# A nanobody interface on a cupin domain from Mycobacteriales

A loop proline, surrounded in the starting model by aromatic side chains from a nanobody (VHH), is the most distinctive residue of this site. The target is an (S)-ureidoglycine aminohydrolase cupin domain-containing protein from Mycobacteriales, possibly a single domain of it. Every structure and effect described here comes from computational prediction rather than measurement.

Target sequence: MTTSTSTSTAVISDARAIELEDWGPLPEATAEPMATAGKKLWTGDGVLEVGLWKCAPGPSRWVFETNESITVLEGRMTVSEEGGQTYDINAGDSAVFAKGWTGTWDIHETILKVYTVF

Starting nanobody sequence: QVQLVESGGGLVQPGGSLRLSCAASRSDVTFYFVGWYRQAPGKERESVASHFSGQPPTYADSVKGRFTISRDNAKNTVYLQMNSLKPEDTAVYYCTTREPGTYKGSWGQGTQVTVSS

Predicted structure:
């Protein structure tokens, strides 16, 4: 599977079998190092991007400068919006984090997800 | 992708100070996250200081009150001021950043800090 930057259709087949690149420890981690891996599958103009992301358990803090939709394929986490609600996100679930979202992710089991930045 | 270059490391006595610099290759980069990590021999890389745009900086407990992260946006440079250095601060120090909308952030190659008499 290769990433596309323009007109090609990108299909994620058998996501668990896709070889991911080591993307190093998560900079957003707030405690122990959290290994990450990923693969960009499609990029468009500006911030537009679709990819796969894998992340080891642990807490992290996020400030989103763009919108992001995720679909979790494996693992589970709890996300807590600053000044707001807490949500459990499990395999099979999707979530959208709108621009300006600030909060924490607490990954309990290694996450594998499809993400779309828009 | 932005390239990052750390500098300012060296050998210093306990109690001394160093200022690390992290220069970005592009002047037009907008960063929502900047951070400093370190890796001592035989240990995993750990967070030292971080700064999200629009939020106060955060620090590891082991360096609070001694280290200060700052930025000079005109120079596209992030700094780590390290005071009251201890032998336990000996490590390779890395800066990292992430542009909005990316998961694959950028890391520098590191600069060695050695605190020894």
């Amino acid at each position: 599977m290769t990433t596309s930057t323009s007109t090609s259709t990108a299909v994620i087949s058998d996501a668990r079998a896709i070889e991911l690149e080591d993307w190093g420890p998560l900079p957003e981690a707030t405690a122990e190092p959290m290994a990450t891996a990923g693969k960009k599958l499609w990029t468009g103009d500006g911030v537009l991007e679709v990819g796969l992301w894998k992340c080891a358990p642990g807490p992290s803090r996020w400030v989103f400068e763009t919108n992001e939709s995720i679909t979790v394929l494996e693992g589970r986490m709890t996300v807590s919006e600053e000044g707001g609600q807490t949500y459990d996100i499990n395999a099979g679930d999707s979530a959208v984090f709108a621009k300006g979202w600030t909060g924490t992710w607490d990954i309990h089991e290694t996450i594998l997800k499809v993400y779309t930045v828009f | 992708q932005v390239q990052l270059v750390e500098s300012g490391g060296g050998l210093v006595q306990p109690g001394g100070s160093l200022r690390l610099s992290c220069a970005a290759s592009r002047s037009d980069v907008t960063f929502y996250f900047v951070g400093w990590y370190r890796q001592a021999p035989g240990k995993e890389r750990e967070s030292v200081a971080s700064h999200f745009s629009g939020q106060p900086p955060t620090y590891a407990d082991s360096v609070k009150g001694r280290f200060t992260i700052s930025r000079d946006n005109a120079k596209n440079t992030v700094y780590l001021q390290m005071n009251s250095l201890k032998p336990e601060d000996t490590a390779v120090y890395y800066c990292t950043t992430r542009e909005p909308g990316t998961y694959k952030g950028s890391w520098g190659q590191g600069t060695q800090v050695t605190v020894s008499s």

Numbering is sequential along each chain and follows no antibody scheme. The proline is target P27, which lies against binder F33, Y37, T96, R98 and W107. Nearby, binder F52 rests on target E28 and the strand from R61 to V63, while the binder's CDR3 loop reaches target W23. Each round is compared with the parent sequence, meaning the best design up to that point.

## CDR3 and CDR1 along the target's loops and strands

Round 1 makes the CDR3 replacement G101S, and predicted affinity is essentially unchanged. The glycine only grazes target V47, E49, T66 and V117, whereas serine sits against V47. Binder Y32 also gains a hydrogen bond to the backbone of target V63. These additions apparently count for little, and the parent sequence is kept.

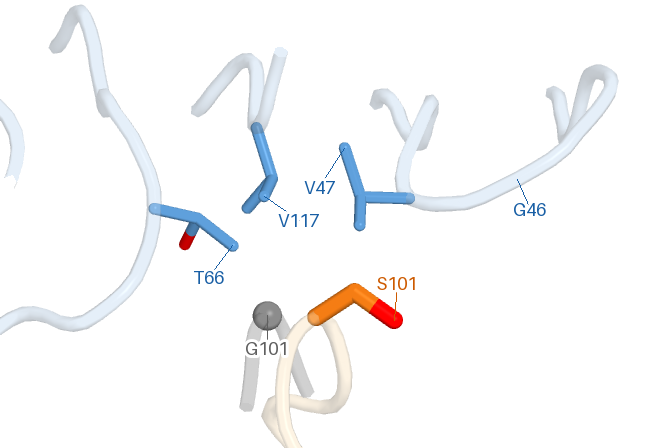
G101S beside target G46, V47, T66 and V117, with the old side chain in gray, the new one in orange and target residues in blue. Here and below, any dashes link polar atoms that lie close in one sampled model; the text goes by what most predictions agree on, which may be fewer bonds.

In round 2, K104Y in CDR3 is predicted to be harmful. The lysine forms a salt bridge with target E21 and lies against target W23. With tyrosine, the complex cannot be modelled reliably. A rigid, neutral ring may be a poor substitute for a flexible, positive chain here, so lysine stays.

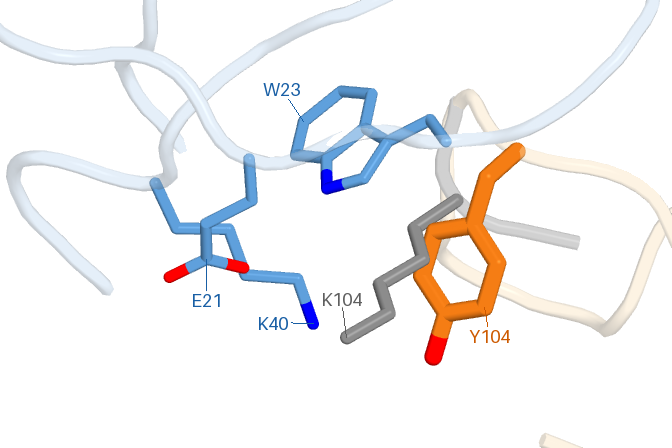
K104Y with target E21, W23 and K40.

Round 3 tests K104F, which gives a predicted loss. Phenylalanine cannot pair with target E21, and no dependable binding arrangement emerges. Since both aromatic residues fare poorly, the tyrosine hydroxyl is unlikely to be the problem, and the adjacent target W23 does not seem to invite another ring. Lysine is retained.

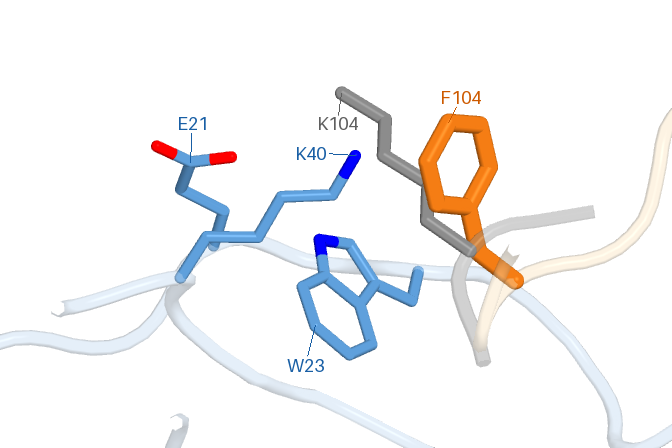
K104F with target E21, W23 and K40.

With R98I in round 4, predicted affinity decreases. This CDR3 arginine lies along target P27 and forms a salt bridge with target E28. Isoleucine is hydrophobic but shorter, branched and uncharged, and the placement of the nanobody becomes uncertain. Nonpolar surface alone appears insufficient, and the replacement is dropped.

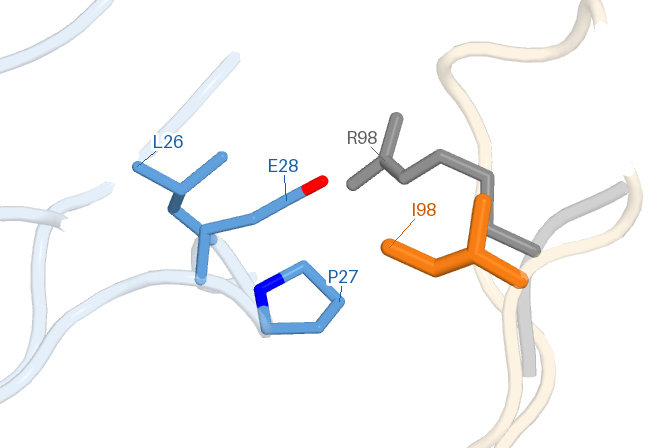
R98I with target L26, P27 and E28.

G101H, in round 5, is predicted to be harmless, though without benefit. Histidine contacts target V47, which glycine hardly reaches. The backbone of binder P100 gains a hydrogen bond to target T66, and binder T102 bonds to target K40 and E49, but binder R98 leaves target P27. These changes may offset one another, and the parent sequence stands.

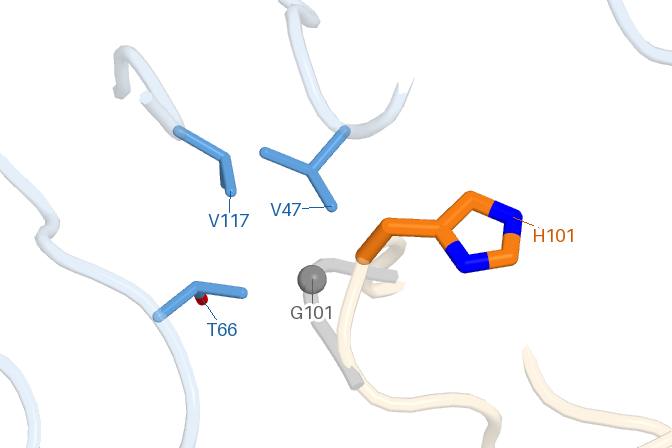
G101H with target V47, T66 and V117.

Round 6 introduces Y32E in CDR1, and it is predicted to be tolerated. The tyrosine hydrogen-bonds to target E28 and rests on target E65. Glutamate keeps the E65 contact but brings two negative charges together, while binder R98 loses its packing on target P27. The contacts do not explain why this costs so little. With no gain, tyrosine stays.

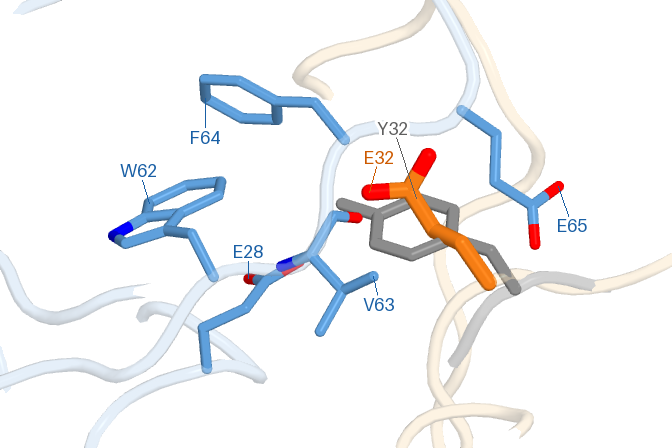
Y32E with target E28, W62, V63, F64 and E65.

For Y32P in round 7, predicted affinity holds about level. Proline still touches target E65 but cannot make the hydrogen bond to target E28. Binder R98 again comes off target P27, and binder Y103 off target W62. Neither the tyrosine ring nor its hydroxyl seems essential in this parent sequence, which remains in place.

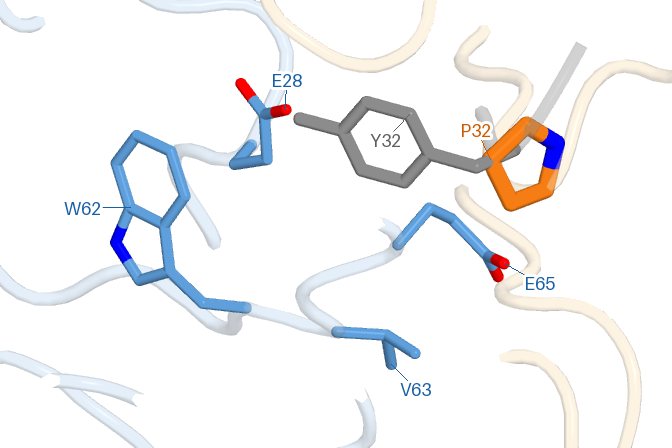
Y32P with target E28, W62, V63 and E65.

Round 8 changes the next CDR1 residue with F33D, which is predicted to be damaging. Phenylalanine covers target P27, a favorable pairing of an aromatic ring with a proline ring. Aspartate removes that surface and adds a negative charge near target E28, and no reliable complex is obtained. Either change could contribute, and phenylalanine is kept.

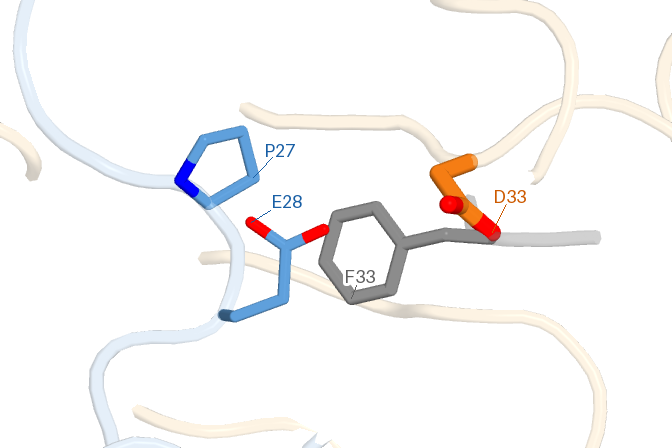
F33D with target P27 and E28.

A predicted loss follows R98N in round 9. Asparagine is polar but lacks the reach and charge with which arginine spans target P27 and E28, and the model settles on no trustworthy orientation. Taken with R98I, this suggests that the position needs length, positive charge or both. The starting design remains the parent sequence.

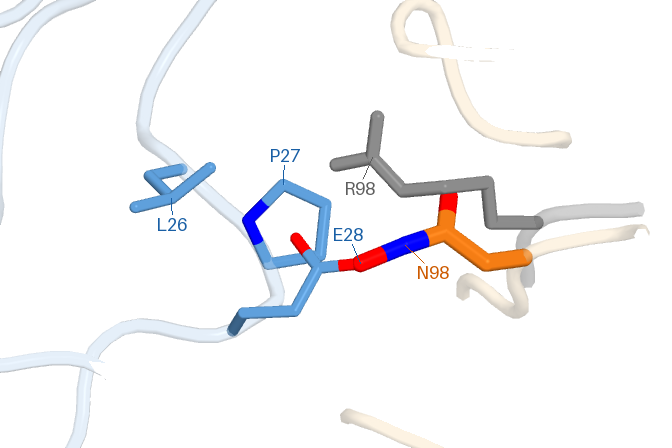
R98N with target L26, P27 and E28.

## The tip and base of CDR3

Round 10 combines G101R and Y103R, and predicted affinity increases. Binder R101 lies against target G46 and V47, where glycine made only glancing contact. The former Y103 nestled among target W23, W53, W62, E68, K113 and Y115, with hydrogen bonds to E68 and K113. Arginine keeps the W23 and Y115 contacts and forms a salt bridge with E68, although it comes close to the positive K113.

Elsewhere, binder framework residue S47 meets target T30 and A31, making a backbone-to-backbone hydrogen bond with A31, and binder K104 loses its salt bridge with target E21. Added positive charge plausibly suits this acidic surface, but the round cannot apportion credit between the replacements. Both enter the parent sequence.

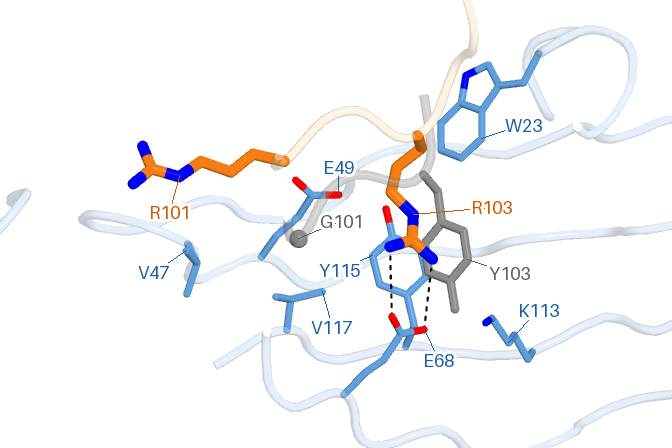
G101R and Y103R with target W23, V47, E49, E68, K113, Y115 and V117.

In round 11, T97N at the base of CDR3 is predicted to be helpful. Both threonine and asparagine are only marginally in contact with target P27, and the new contact is a distant one, between binder E44 and target E32. The contacts do not account for the result, although an indirect effect on loop shape is possible. N97 is carried forward.

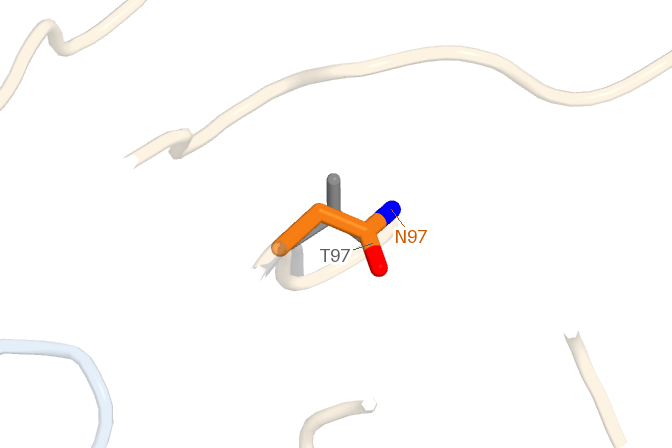
T97N, with no target residue near enough to be drawn.

## The aromatic residues of CDR1 and CDR2

Round 12 makes F33Q, and predicted affinity decreases sharply. In the current parent sequence, phenylalanine covers both target P27 and E28. With glutamine, the binding arrangement is no longer well defined. Because a neutral polar residue is unfavorable as well as aspartate, loss of the ring is a likelier shared cause than charge repulsion. F33 stays.

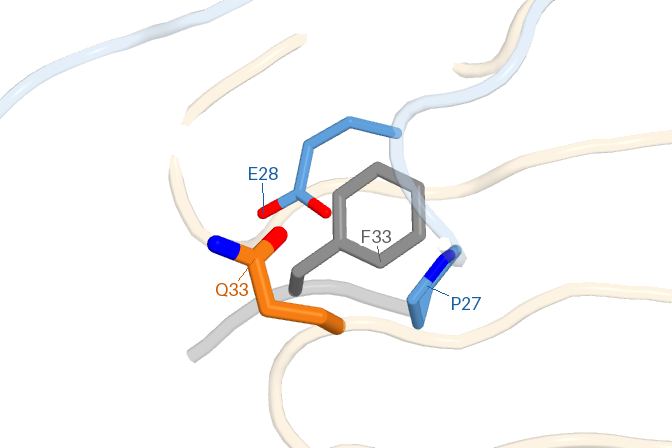
F33Q with target P27 and E28.

F52I, the CDR2 replacement in round 13, produces a large predicted loss. Phenylalanine bridges target E28 and the strand residues R61, W62 and V63. Isoleucine preserves hydrophobic character, yet yields no credible model of the complex. The breadth and flatness of the ring probably matter, and the parent sequence is unchanged.

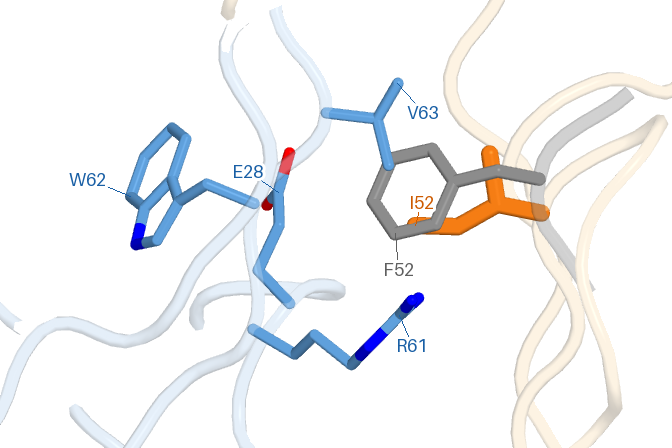
F52I with target E28, R61, W62 and V63.

Round 14 tests Y32G, which is predicted to be harmful. Tyrosine now hydrogen-bonds to the backbone of target V63 and rests on target E65, whereas glycine makes no stable contact. Binder T58 also leaves target R61, though binder R103 regains a salt bridge with target E68. The tolerated glutamate and proline both touched E65, so some side chain may be needed here, although they were tested in an earlier parent sequence. Tyrosine is retained.

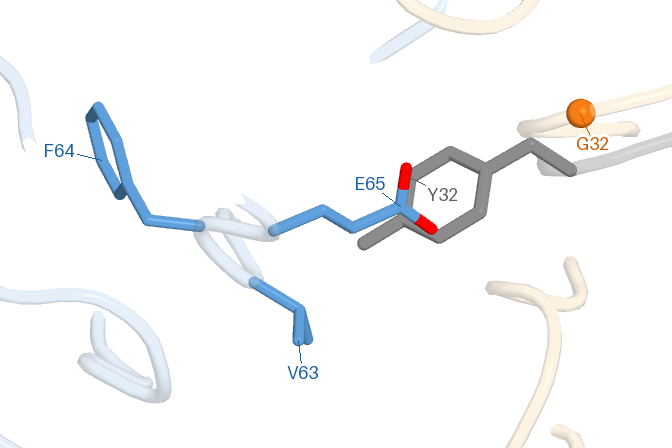
Y32G with target V63, F64 and E65.

## CDR3 around target W23 and V47

K104R, in round 15, is predicted to be advantageous. Lysine at this stage only lies against target W23. Arginine preserves that contact and adds a hydrogen bond to the backbone of target D22, while binder W107 loses one to the backbone of target P25. Unlike the aromatic replacements, arginine remains flexible and positive, and its guanidinium group offers more ways to donate hydrogen bonds, which may explain the gain. R104 joins the parent sequence.

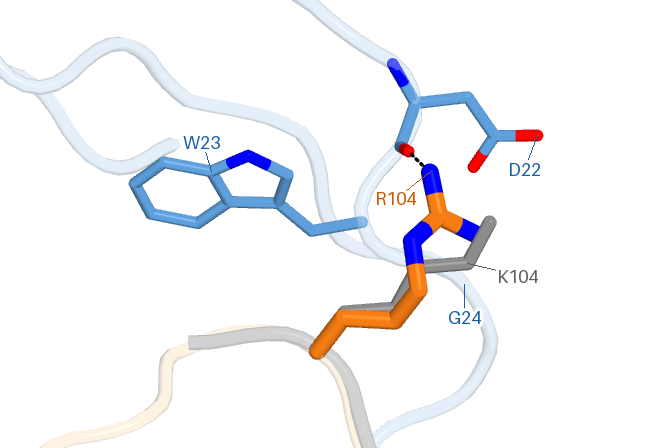
K104R with target D22, W23 and G24.

In round 16, R101Y is predicted to be strongly damaging. Arginine here hydrogen-bonds to the backbone of target G46 and contacts target V47, and tyrosine keeps only the latter. Binder R103 gains a salt bridge with target E68 but loses its hydrogen bond to target Y115, and binder R98 leaves target P27. Serine and histidine also touched V47 without benefit, so the backbone bond or the charge is the likelier asset. R101 is kept.

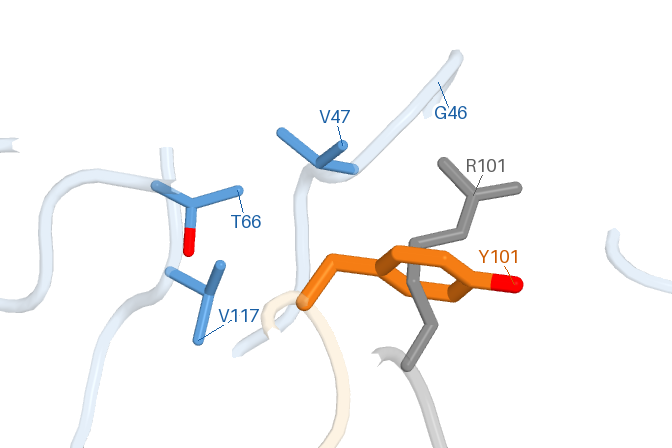
R101Y with target G46, V47, T66 and V117.

Round 17 pairs R101Y with R103Y, and predicted affinity decreases. Binder Y101 spreads over target V47, E65 and T66 but lacks the bond to G46. Binder Y103 returns to its original aromatic surroundings and bonds to target E68 and K113, giving up the arginine's salt bridge with target E49 and hydrogen bond to Y115.

The nanobody also shifts. Binder Y37 loses hydrogen bonds to the backbone of target P27 and A29, and binder F33 leaves target E28. New contacts link binder Y37 to target P25, binder F52 to target P27, and binder T102 to target E49. This rearrangement may be why the pair costs less than R101Y alone. Neither replacement is adopted.

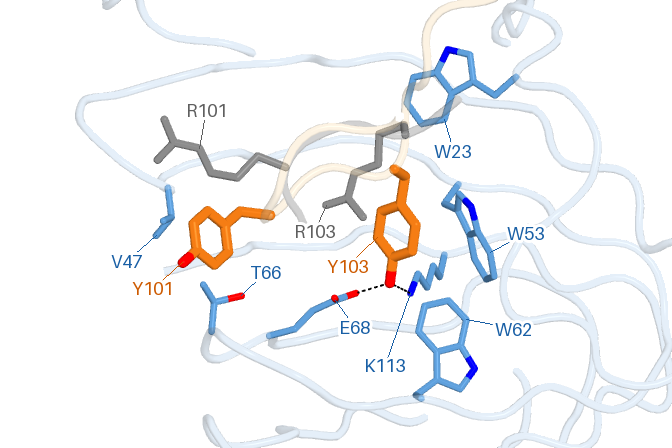
R101Y and R103Y with target W23, V47, W53, W62, T66, E68 and K113.

Round 18 isolates R103Y, and the predicted loss is large. Tyrosine contacts target W23, W53 and Y115 and bonds to E68 and K113, but the salt bridge with target E49 disappears. Binder Y37 and R45 lose target P33, and binder E44 loses target E32. Gains elsewhere, including a salt bridge from binder R104 to target E21, do not compensate. Since either tyrosine alone costs more than both together, positions 101 and 103 appear to be coupled. Arginine stays.

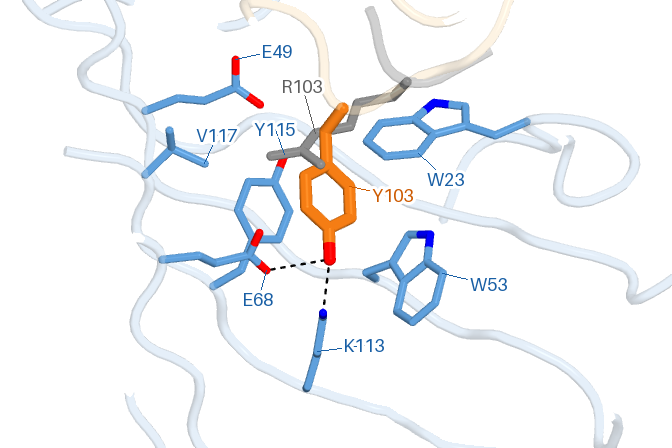
R103Y with target W23, E49, W53, E68, K113, Y115 and V117.

## The complete interface

The best design overall is that of round 15, carrying T97N, G101R, Y103R and K104R. Its predicted affinity is far higher than that of the starting design, although the modelled interface is only moderately confident.

Final nanobody sequence: QVQLVESGGGLVQPGGSLRLSCAASRSDVTFYFVGWYRQAPGKERESVASHFSGQPPTYADSVKGRFTISRDNAKNTVYLQMNSLKPEDTAVYYCTNREPRTRRGSWGQGTQVTVSS

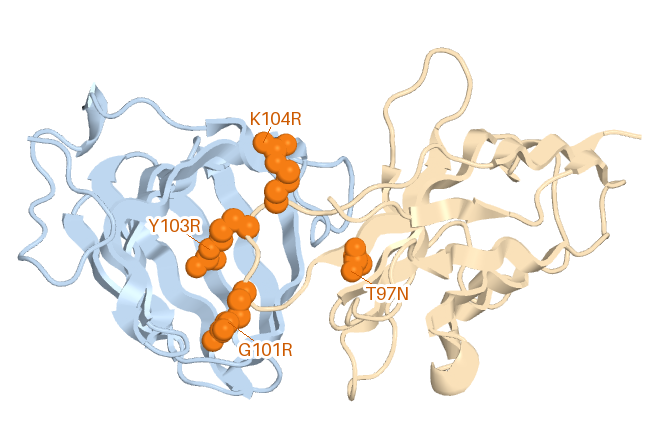
The whole final complex, with the target in pale blue, the binder in pale orange and side chains that differ from the start as orange spheres.

## What this target wants from a binder

The predictions favor aromatic cover for the target's P27 loop and the adjacent strand. Binder F33 on target P27 and E28, and binder F52 across target E28 and R61 to V63, appear to carry this part of the interface, together with the long, positive R98 paired with target E28. Binder framework residues Y37, S47 and W107 also line the loop, but their importance is untested.

Along CDR3, the predictions favor arginine: at 101 to reach the backbone of target G46, at 103 to lie against target W23 and Y115 and pair with E49 or E68, and at 104 to contact target W23 and the backbone of D22. Asparagine is preferred to threonine at 97 for reasons that remain unclear. Binder position 32 is more permissive, apparently provided that a side chain reaches target E65.

The replacements to avoid, by these predictions, are polar residues at 33, isoleucine at 52, shorter uncharged residues at 98, aromatic rings at 104, glycine at 32, and tyrosine at 101 or 103 once the arginines are in place. A more extensively packed side chain, as Y103 shows, does not by itself mean higher predicted affinity.